The target is a thioredoxin-like fold domain-containing protein from an Actinomycetota bacterium.

Target sequence: MTKMEILHMPGCSCCNQAIGYAENLKKEFDLEVETIDMTKNPEVVDKYNIRTSPGIVINGKLVSIGETTEQDMRKLLQEEQSK

Starting minibinder sequence: GMIIFVIDKNYEIIGEITINIRGKSVREIVNIARSELRKVLPDISEEDFQEIIREIRDSLREFRAREPHHHVSRILPVPENGGKGRVMWNIEAN

Predicted structure:
């Protein structure tokens, strides 16, 4: 089971897109997705030293920041599974 | 639009500022943000305040230089009271 955390904030359409991509990718990967609102959980900002949204965390490691695509997220999951 | 969140050292949202950016220059938007942030952060050092304003201006310029439908966001630490205060914002069309 691969664990993905999506770090987001209100008013972030790129964040909403990333969340949607993650839900689609559950169909392709054995994937658990958690969405974390950084305005409600600001300790996560300190944990990953994140400076922009969205943030993509895979198995505890921040692997992407900012606007992304479903294909880029798929590649990150493929890389994680090949370890 | 632009939405600015101000979060204090206790992880409490102490400000949420929404600015309609349609039809406004970067200067006009920055002036509004400055005015509203002064109300929420009355005790902030001038140096820290000007850093926030500079970052807001830079992000607005970045947003305006890109194609429509882009998004810009920033999370800026504000070391008020030795804590981990934050100012966060999103800029999007509409």
């Amino acid at each position: 089971m691969t664990k993905m955390e999506i770090l987001h904030m209100p008013g972030c359409s790129c964040c909403n897109q990333a969340i949607g991509y993650a839900e689609n990718l559950k169909k392709e990967f054995d994937l658990e997705v958690e969405t974390i609102d950084m305005t409600k959980n600001p300790e996560v900002v300190d944990k990953y030293n994140i400076r922009t949204s969205p943030g993509i965390v895979i198995n505890g490691k921040l692997v992407s920041i900012g606007e992304t695509t479903e294909q880029d997220m798929r590649k990150l999951l493929q890389e994680e599974q090949s370890k | 639009g632009m939405i600015i969140f101000v979060i204090d050292k206790n992880y409490e949202i102490i400000g949420e500022i929404t600015i309609n950016i349609r039809g406004k220059s970067v200067r006009e938007i920055v002036n509004i943000a400055r005015s509203e942030l002064r109300k929420v952060l009355p005790d902030i050092s001038e140096e820290d305040f000007q850093e926030i304003i500079r970052e807001i201006r830079d992000s607005l310029r970045e947003f305006r230089a890109r194609e429509p439908h882009h998004h810009v966001s920033r999370i800026l630490p504000v070391p008020e009271n030795g804590g981990k205060g934050r100012v966060m914002w999103n800029i999007e069309a509409n």

Every structure and binding outcome here comes from computation rather than experiment.

Does R86Y make the starting design a weaker binder of the target?

Result: No, it is predicted to be a far stronger one. On the binder's fourth strand, Arg86 forms a salt bridge with the target's Asp46. Tyrosine hydrogen-bonds to that same aspartate and also lies against the target's helical residues Pro42, Val45 and Asp46. The gain probably comes from covering the nonpolar proline and valine, which suit a ring better than a charged group. This mutant becomes the template, the best design so far, on which further mutations are made.

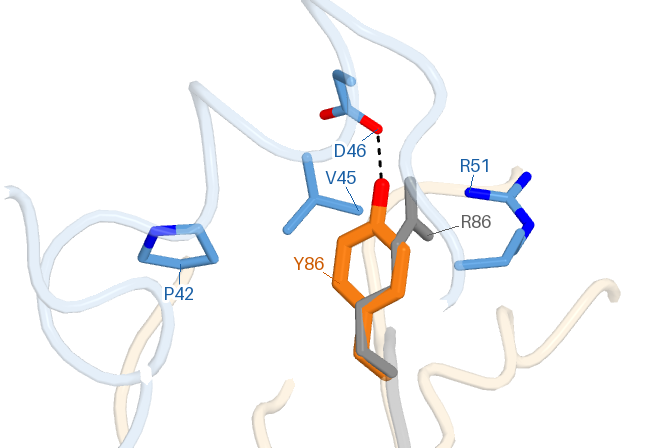
R86Y beside target residues Pro42, Val45, Asp46 and Arg51, with the old side chain in gray, the new one in orange and the target's residues in blue. Dashes in these pictures mark polar contacts in a single prediction; a bond that most other predictions lack is treated as absent in the text.

Would you expect I13M to destabilise the binder–target complex?

Result: No, the complex is predicted to be stabilised. Position 13 lies in a binder loop, and isoleucine and methionine both rest against the target's Thr39. Elsewhere, the binder's Met88 loses touch with the target's Met38. The longer, more flexible methionine may settle more comfortably on the threonine, but the contacts offer no clear explanation. The template now carries R86Y/I13M.

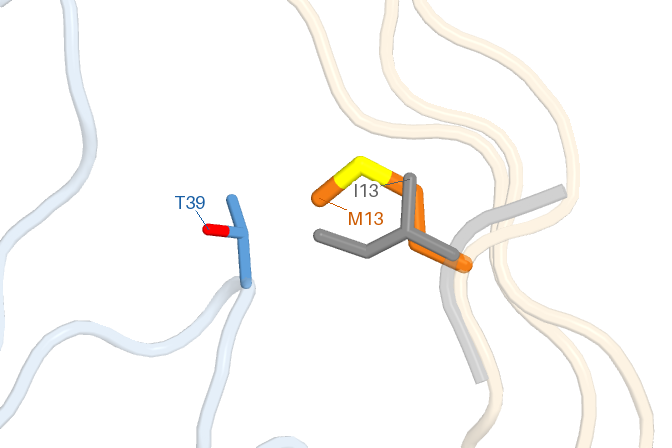
I13M beside the target's Thr39.

Is N81D likely to hurt the interaction with the target?

Result: No, the predicted interaction stays about the same. Neither asparagine nor aspartate keeps hold of the target from this binder loop, although other contacts shift. The binder's Lys84 gains a salt bridge to target Asp46, while its Tyr86 and Met88 meet target Pro42 and Met38, respectively. In exchange, binder Ile7 leaves target Pro42, binder Met13 leaves target Thr39, and binder Tyr11 gives up its hydrogen bond to target Asp46. These changes may cancel out, and the mutation is not kept.

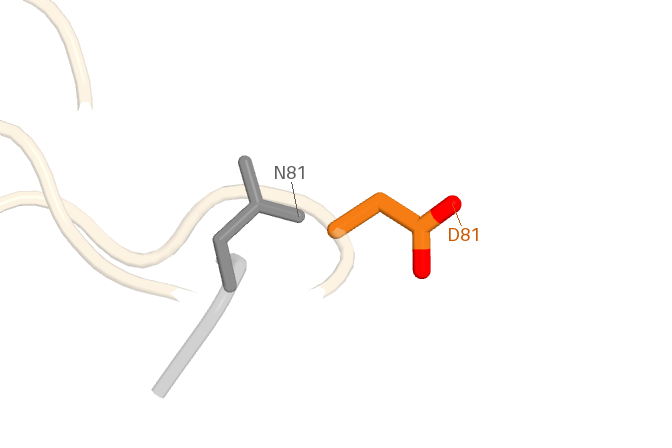
N81D, with no target residue near enough to be drawn.

How does E92S alter the interaction between the binder and the target?

Result: It leaves the modelled interaction essentially unaltered. Glu92, on the binder's fourth strand, hydrogen-bonds to both the backbone and the side chain of the target's Ser13. The much shorter serine loses those bonds and only grazes the target's Gly11. The bonds may be worth little overall, since polar groups at an interface must give up bonds to water in order to pair. The template keeps Glu92.

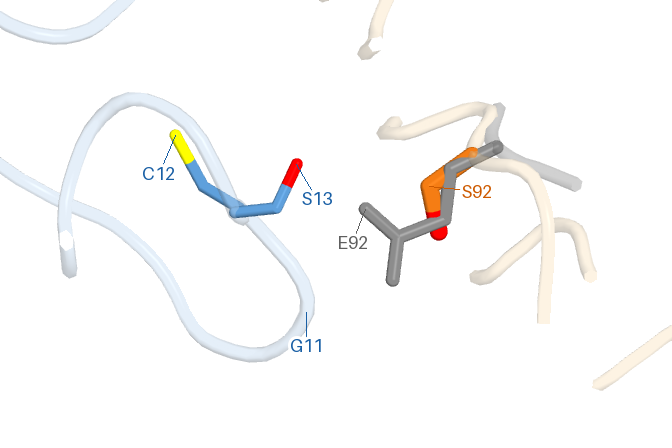
E92S beside the target's Gly11, Cys12 and Ser13.

Following R74K, how does the mutant compare with the template in its binding to the target?

Result: It is predicted to bind comparably. Arg74 sits on the binder's third strand and merely brushes the target's Met9 and Arg51, while lysine brushes Arg51 alone. Both side chains are long and positively charged, so the target probably meets much the same surface. The lysine is not carried forward.

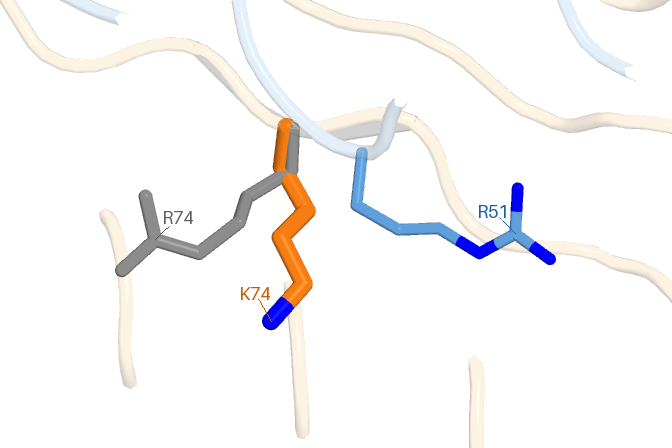
R74K beside the target's Arg51.

Does E92Q improve the affinity of this binder for the target?

Result: No, predicted affinity is about steady. Glutamine removes the charge at binder position 92 but preserves the hydrogen bonds to the target's Ser13, and it also bonds to the backbone of target Gly11. Meanwhile, binder Met88 regains target Met38, and binder Ile75 slips off target Thr52. The negative charge appears dispensable, and the added hydrogen bonding brings no evident net benefit. The template is unchanged.

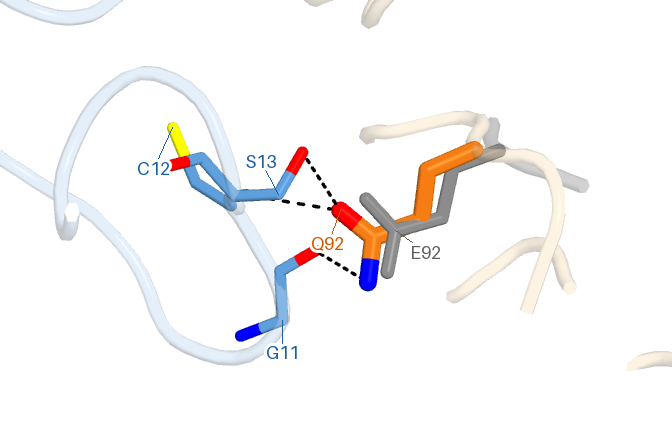
E92Q with the target's Gly11, Cys12 and Ser13.

Does Y86L make the template a weaker binder of the target?

Result: No, computed binding is roughly unchanged. In the template, the binder's Tyr86 lies against the target's Val45 and Asp46 and hydrogen-bonds to the latter. A leucine side chain cannot make that bond, but it covers target Pro42 and Val45, and binder Met88 again reaches target Met38. This suggests that tyrosine's advantage over arginine lies mainly in nonpolar contact, with neither the ring nor the hydroxyl essential. Tyr86 stays in the template.

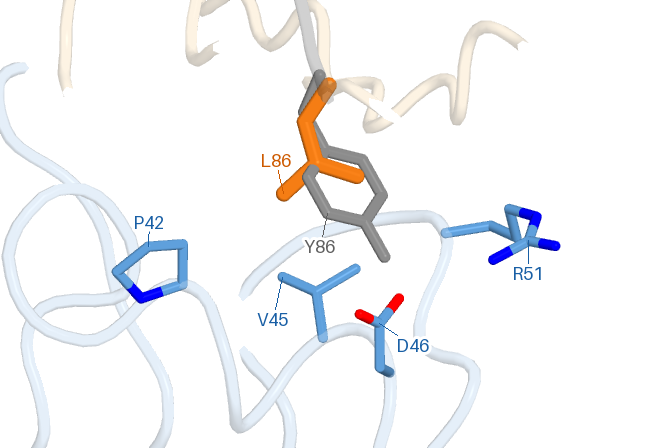
Y86L beside the target's Pro42, Val45, Asp46 and Arg51.

Would you expect E92K to destabilise the complex?

Result: No, its predicted stability stays about the same. Lysine reverses the charge at binder position 92, abandons the hydrogen bonds to the target's Ser13 and leans on the target's Gly11 instead. With glutamate, serine, glutamine and lysine all faring alike, this part of the target seems to care little which polar side chain faces it. The template retains glutamate.

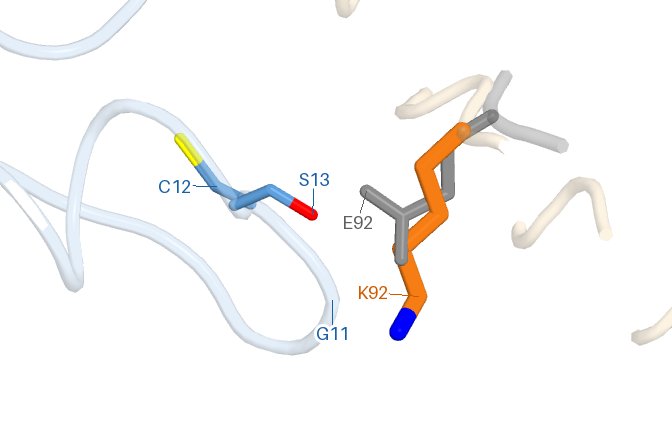
E92K near the target's Gly11, Cys12 and Ser13.

Is I75M likely to hurt the interaction with the target?

Result: Yes, it is predicted to hurt it. Ile75, on the binder's third strand, nestles among the target's Met9, Met38, Val45, Ile50, Arg51 and Thr52, and its backbone hydrogen-bonds to that of Arg51. Methionine keeps all of this and also reaches target Ser53. Nearby, the target's Thr39 gains contact with binder Met88 and loses it with binder Met13.

Touching more of the target need not mean fitting it better. The compact, beta-branched isoleucine suits a strand and probably matches this largely hydrophobic pocket, whereas methionine has more flexibility to give up on binding. The template keeps Ile75.

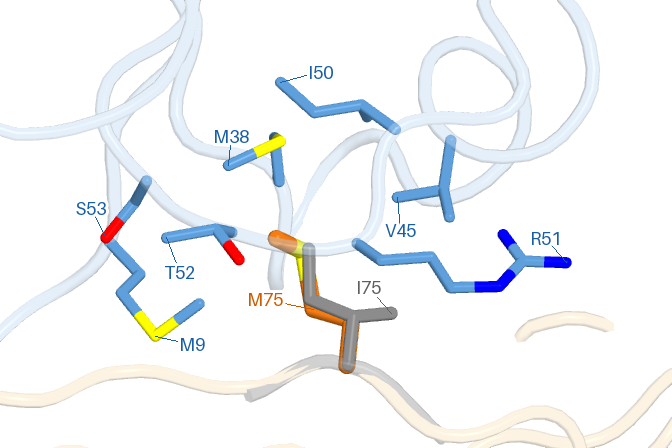
I75M among the target's Met9, Met38, Val45, Ile50, Arg51, Thr52 and Ser53.

How does I75F alter the interaction between the binder and the target?

Result: The predicted interaction is diminished. Phenylalanine meets the same target residues as isoleucine and preserves the backbone hydrogen bond to target Arg51, but its neighbours rearrange. Binder Met88 trades target Met9 for Thr39, binder Phe5 picks up that Met9, and binder Asn90 loses target Cys12. The bulky ring may crowd the pocket. Since methionine also falls short, shape seems to matter here beyond hydrophobicity alone, and Ile75 remains.

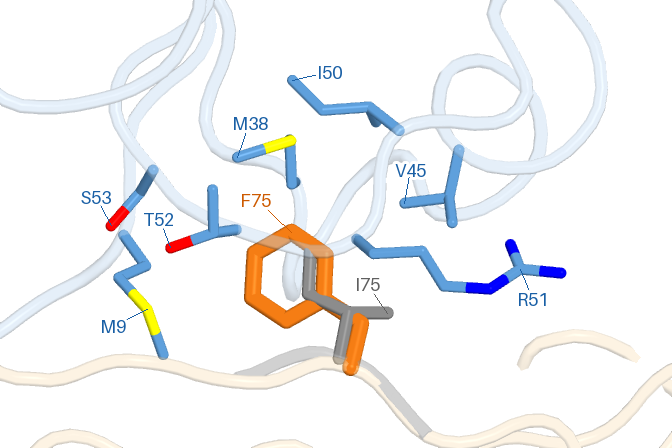
I75F among the target's Met9, Met38, Val45, Ile50, Arg51, Thr52 and Ser53.

Following K39E, how does the mutant's binding compare with the template's?

Result: It is expected to bind comparably. Position 39 belongs to the binder's first helix, where neither lysine nor glutamate makes lasting contact with the target. The charge reversal presumably lies too far from the interface to matter, and it is not kept.

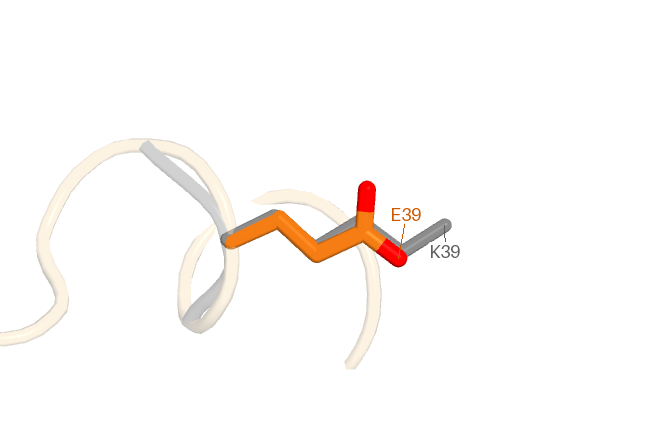
K39E, with no target residue close enough to show.

Does R74G improve the affinity of this binder for the target?

Result: Yes, predicted affinity improves. Like arginine, glycine at this third-strand position only skims the target's Met9 and Arg51, so the contact changes lie elsewhere. Binder Lys84 now rests against target Asp46 and forms a salt bridge with it, and binder Tyr86 reaches target Pro42. Binder Ile7 loses that proline, and binder Tyr11 loses its hydrogen bond to target Asp46.

Much the same rearrangement accompanies N81D without any gain, so it is an incomplete explanation. Glycine may let the strand adjust next to the binder's Ile75, or it may help by removing a positive charge near the target's Arg51. Either idea fits the neutral outcome of R74K. The template now carries R86Y/I13M/R74G.

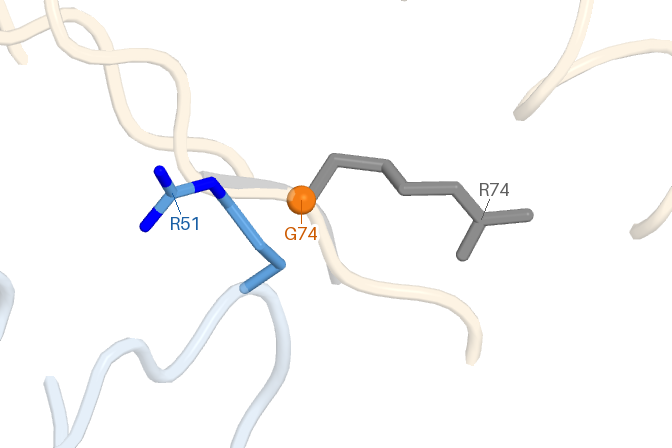
R74G beside the target's Arg51.

Does T18D make the template a weaker binder of the target?

Result: No, predicted binding is about the same. Thr18 lies on the binder's second strand, and neither it nor aspartate engages the target consistently. Aspartate generally suits strands less well than threonine, but no such cost shows in this outcome. The template keeps threonine.

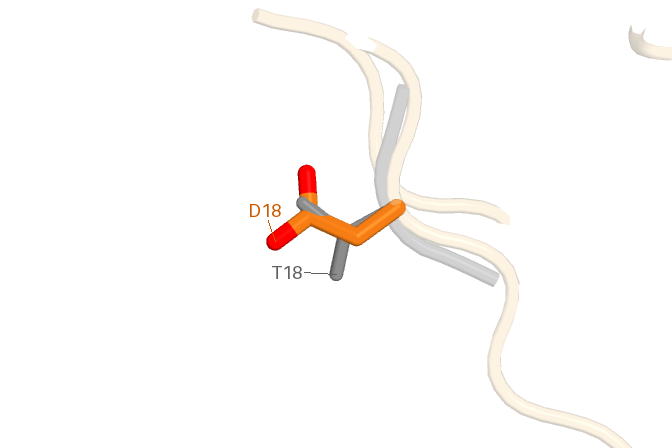
T18D, with no target residue within drawing range.

Would you expect M2L to destabilise the complex?

Result: No, its modelled stability is much the same. The mutation exchanges one hydrophobic side chain for another on the binder's first strand. Neither has a persistent contact with the target, which probably explains the lack of effect. The mutation is set aside.

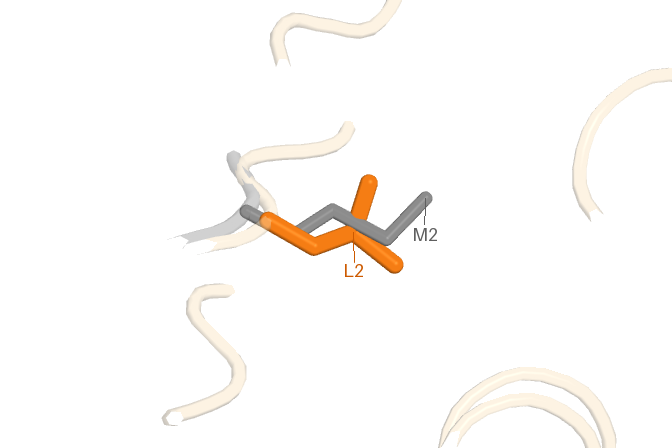
M2L, with no target residue near enough to appear.

Is G15A likely to hurt the interaction with the target?

Result: No, the computed interaction stays about level. Alanine adds a methyl group and restricts the backbone of the binder's second strand, but like glycine it finds no regular partner on the target. The extra bulk appears to be tolerated, and the template stays as it is.

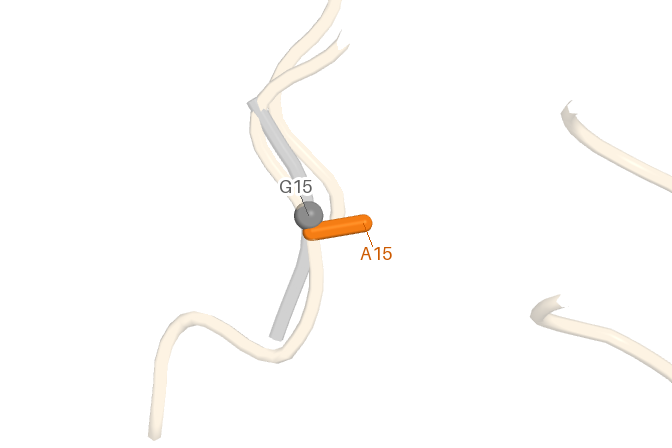
G15A, with no target residue close enough to be included.

How does S35D alter the interaction between the binder and the target?

Result: It leaves the predicted interaction essentially unaltered. Aspartate adds a negative charge to the binder's first helix, where neither it nor serine stays in touch with the target. As with K39E, a change of charge on this helix seems to matter little, and the mutation is not adopted.

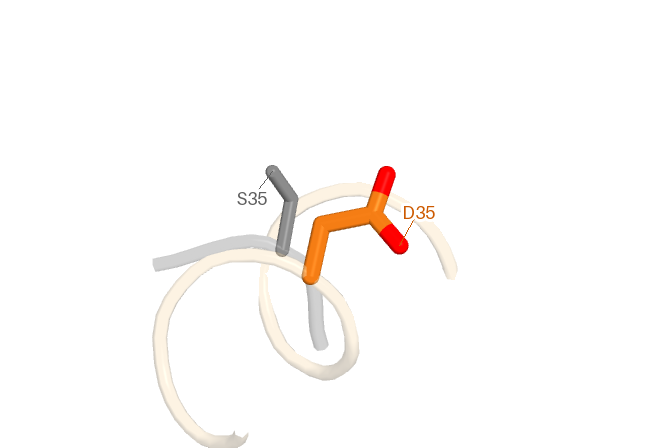
S35D, with no target residue near enough to be shown.

The best design overall carries R86Y/I13M/R74G. It is predicted to bind far better than the starting design, and its interface is modelled with confidence.

Final sequence: GMIIFVIDKNYEMIGEITINIRGKSVREIVNIARSELRKVLPDISEEDFQEIIREIRDSLREFRAREPHHHVSGILPVPENGGKGYVMWNIEAN

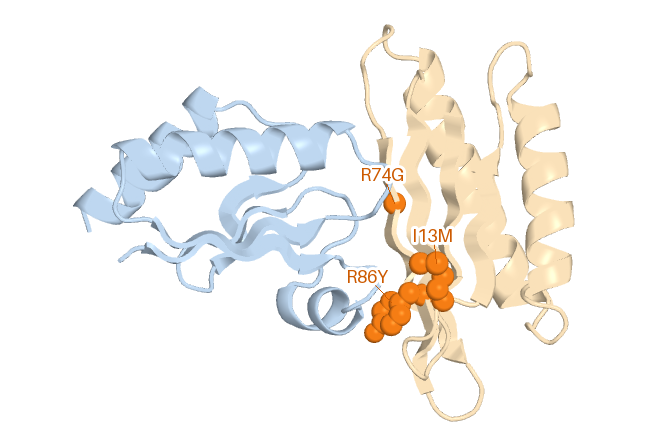
The whole final complex, with the target in pale blue, the binder in pale orange and the side chains that differ from the start as orange spheres.

The predictions favor a binder that fits nonpolar side chains closely to this target. At binder position 75 they prefer isoleucine, seated in the pocket around the target's Met9, Met38, Val45 and Ile50, with its backbone bonded to target Arg51. At binder position 86 they prefer tyrosine or leucine over the target's Pro42 and Val45. They also favor methionine over isoleucine at binder position 13, against target Thr39, and glycine at binder position 74.

Around these, the binder's Phe5, Ile7, Tyr11, His71, Pro77 and Met88 supply further packing, its Ser73 and Asn90 hydrogen-bond to target loops, and its Lys84 pairs with target Asp46, though none of these positions is tested by mutation. Binder position 92 accepts polar side chains of either charge or none, and the mutations tried away from the interface make little predicted difference. The binder choices that the predictions discourage are methionine or phenylalanine at 75, arginine at 86, and a long, positively charged side chain at 74.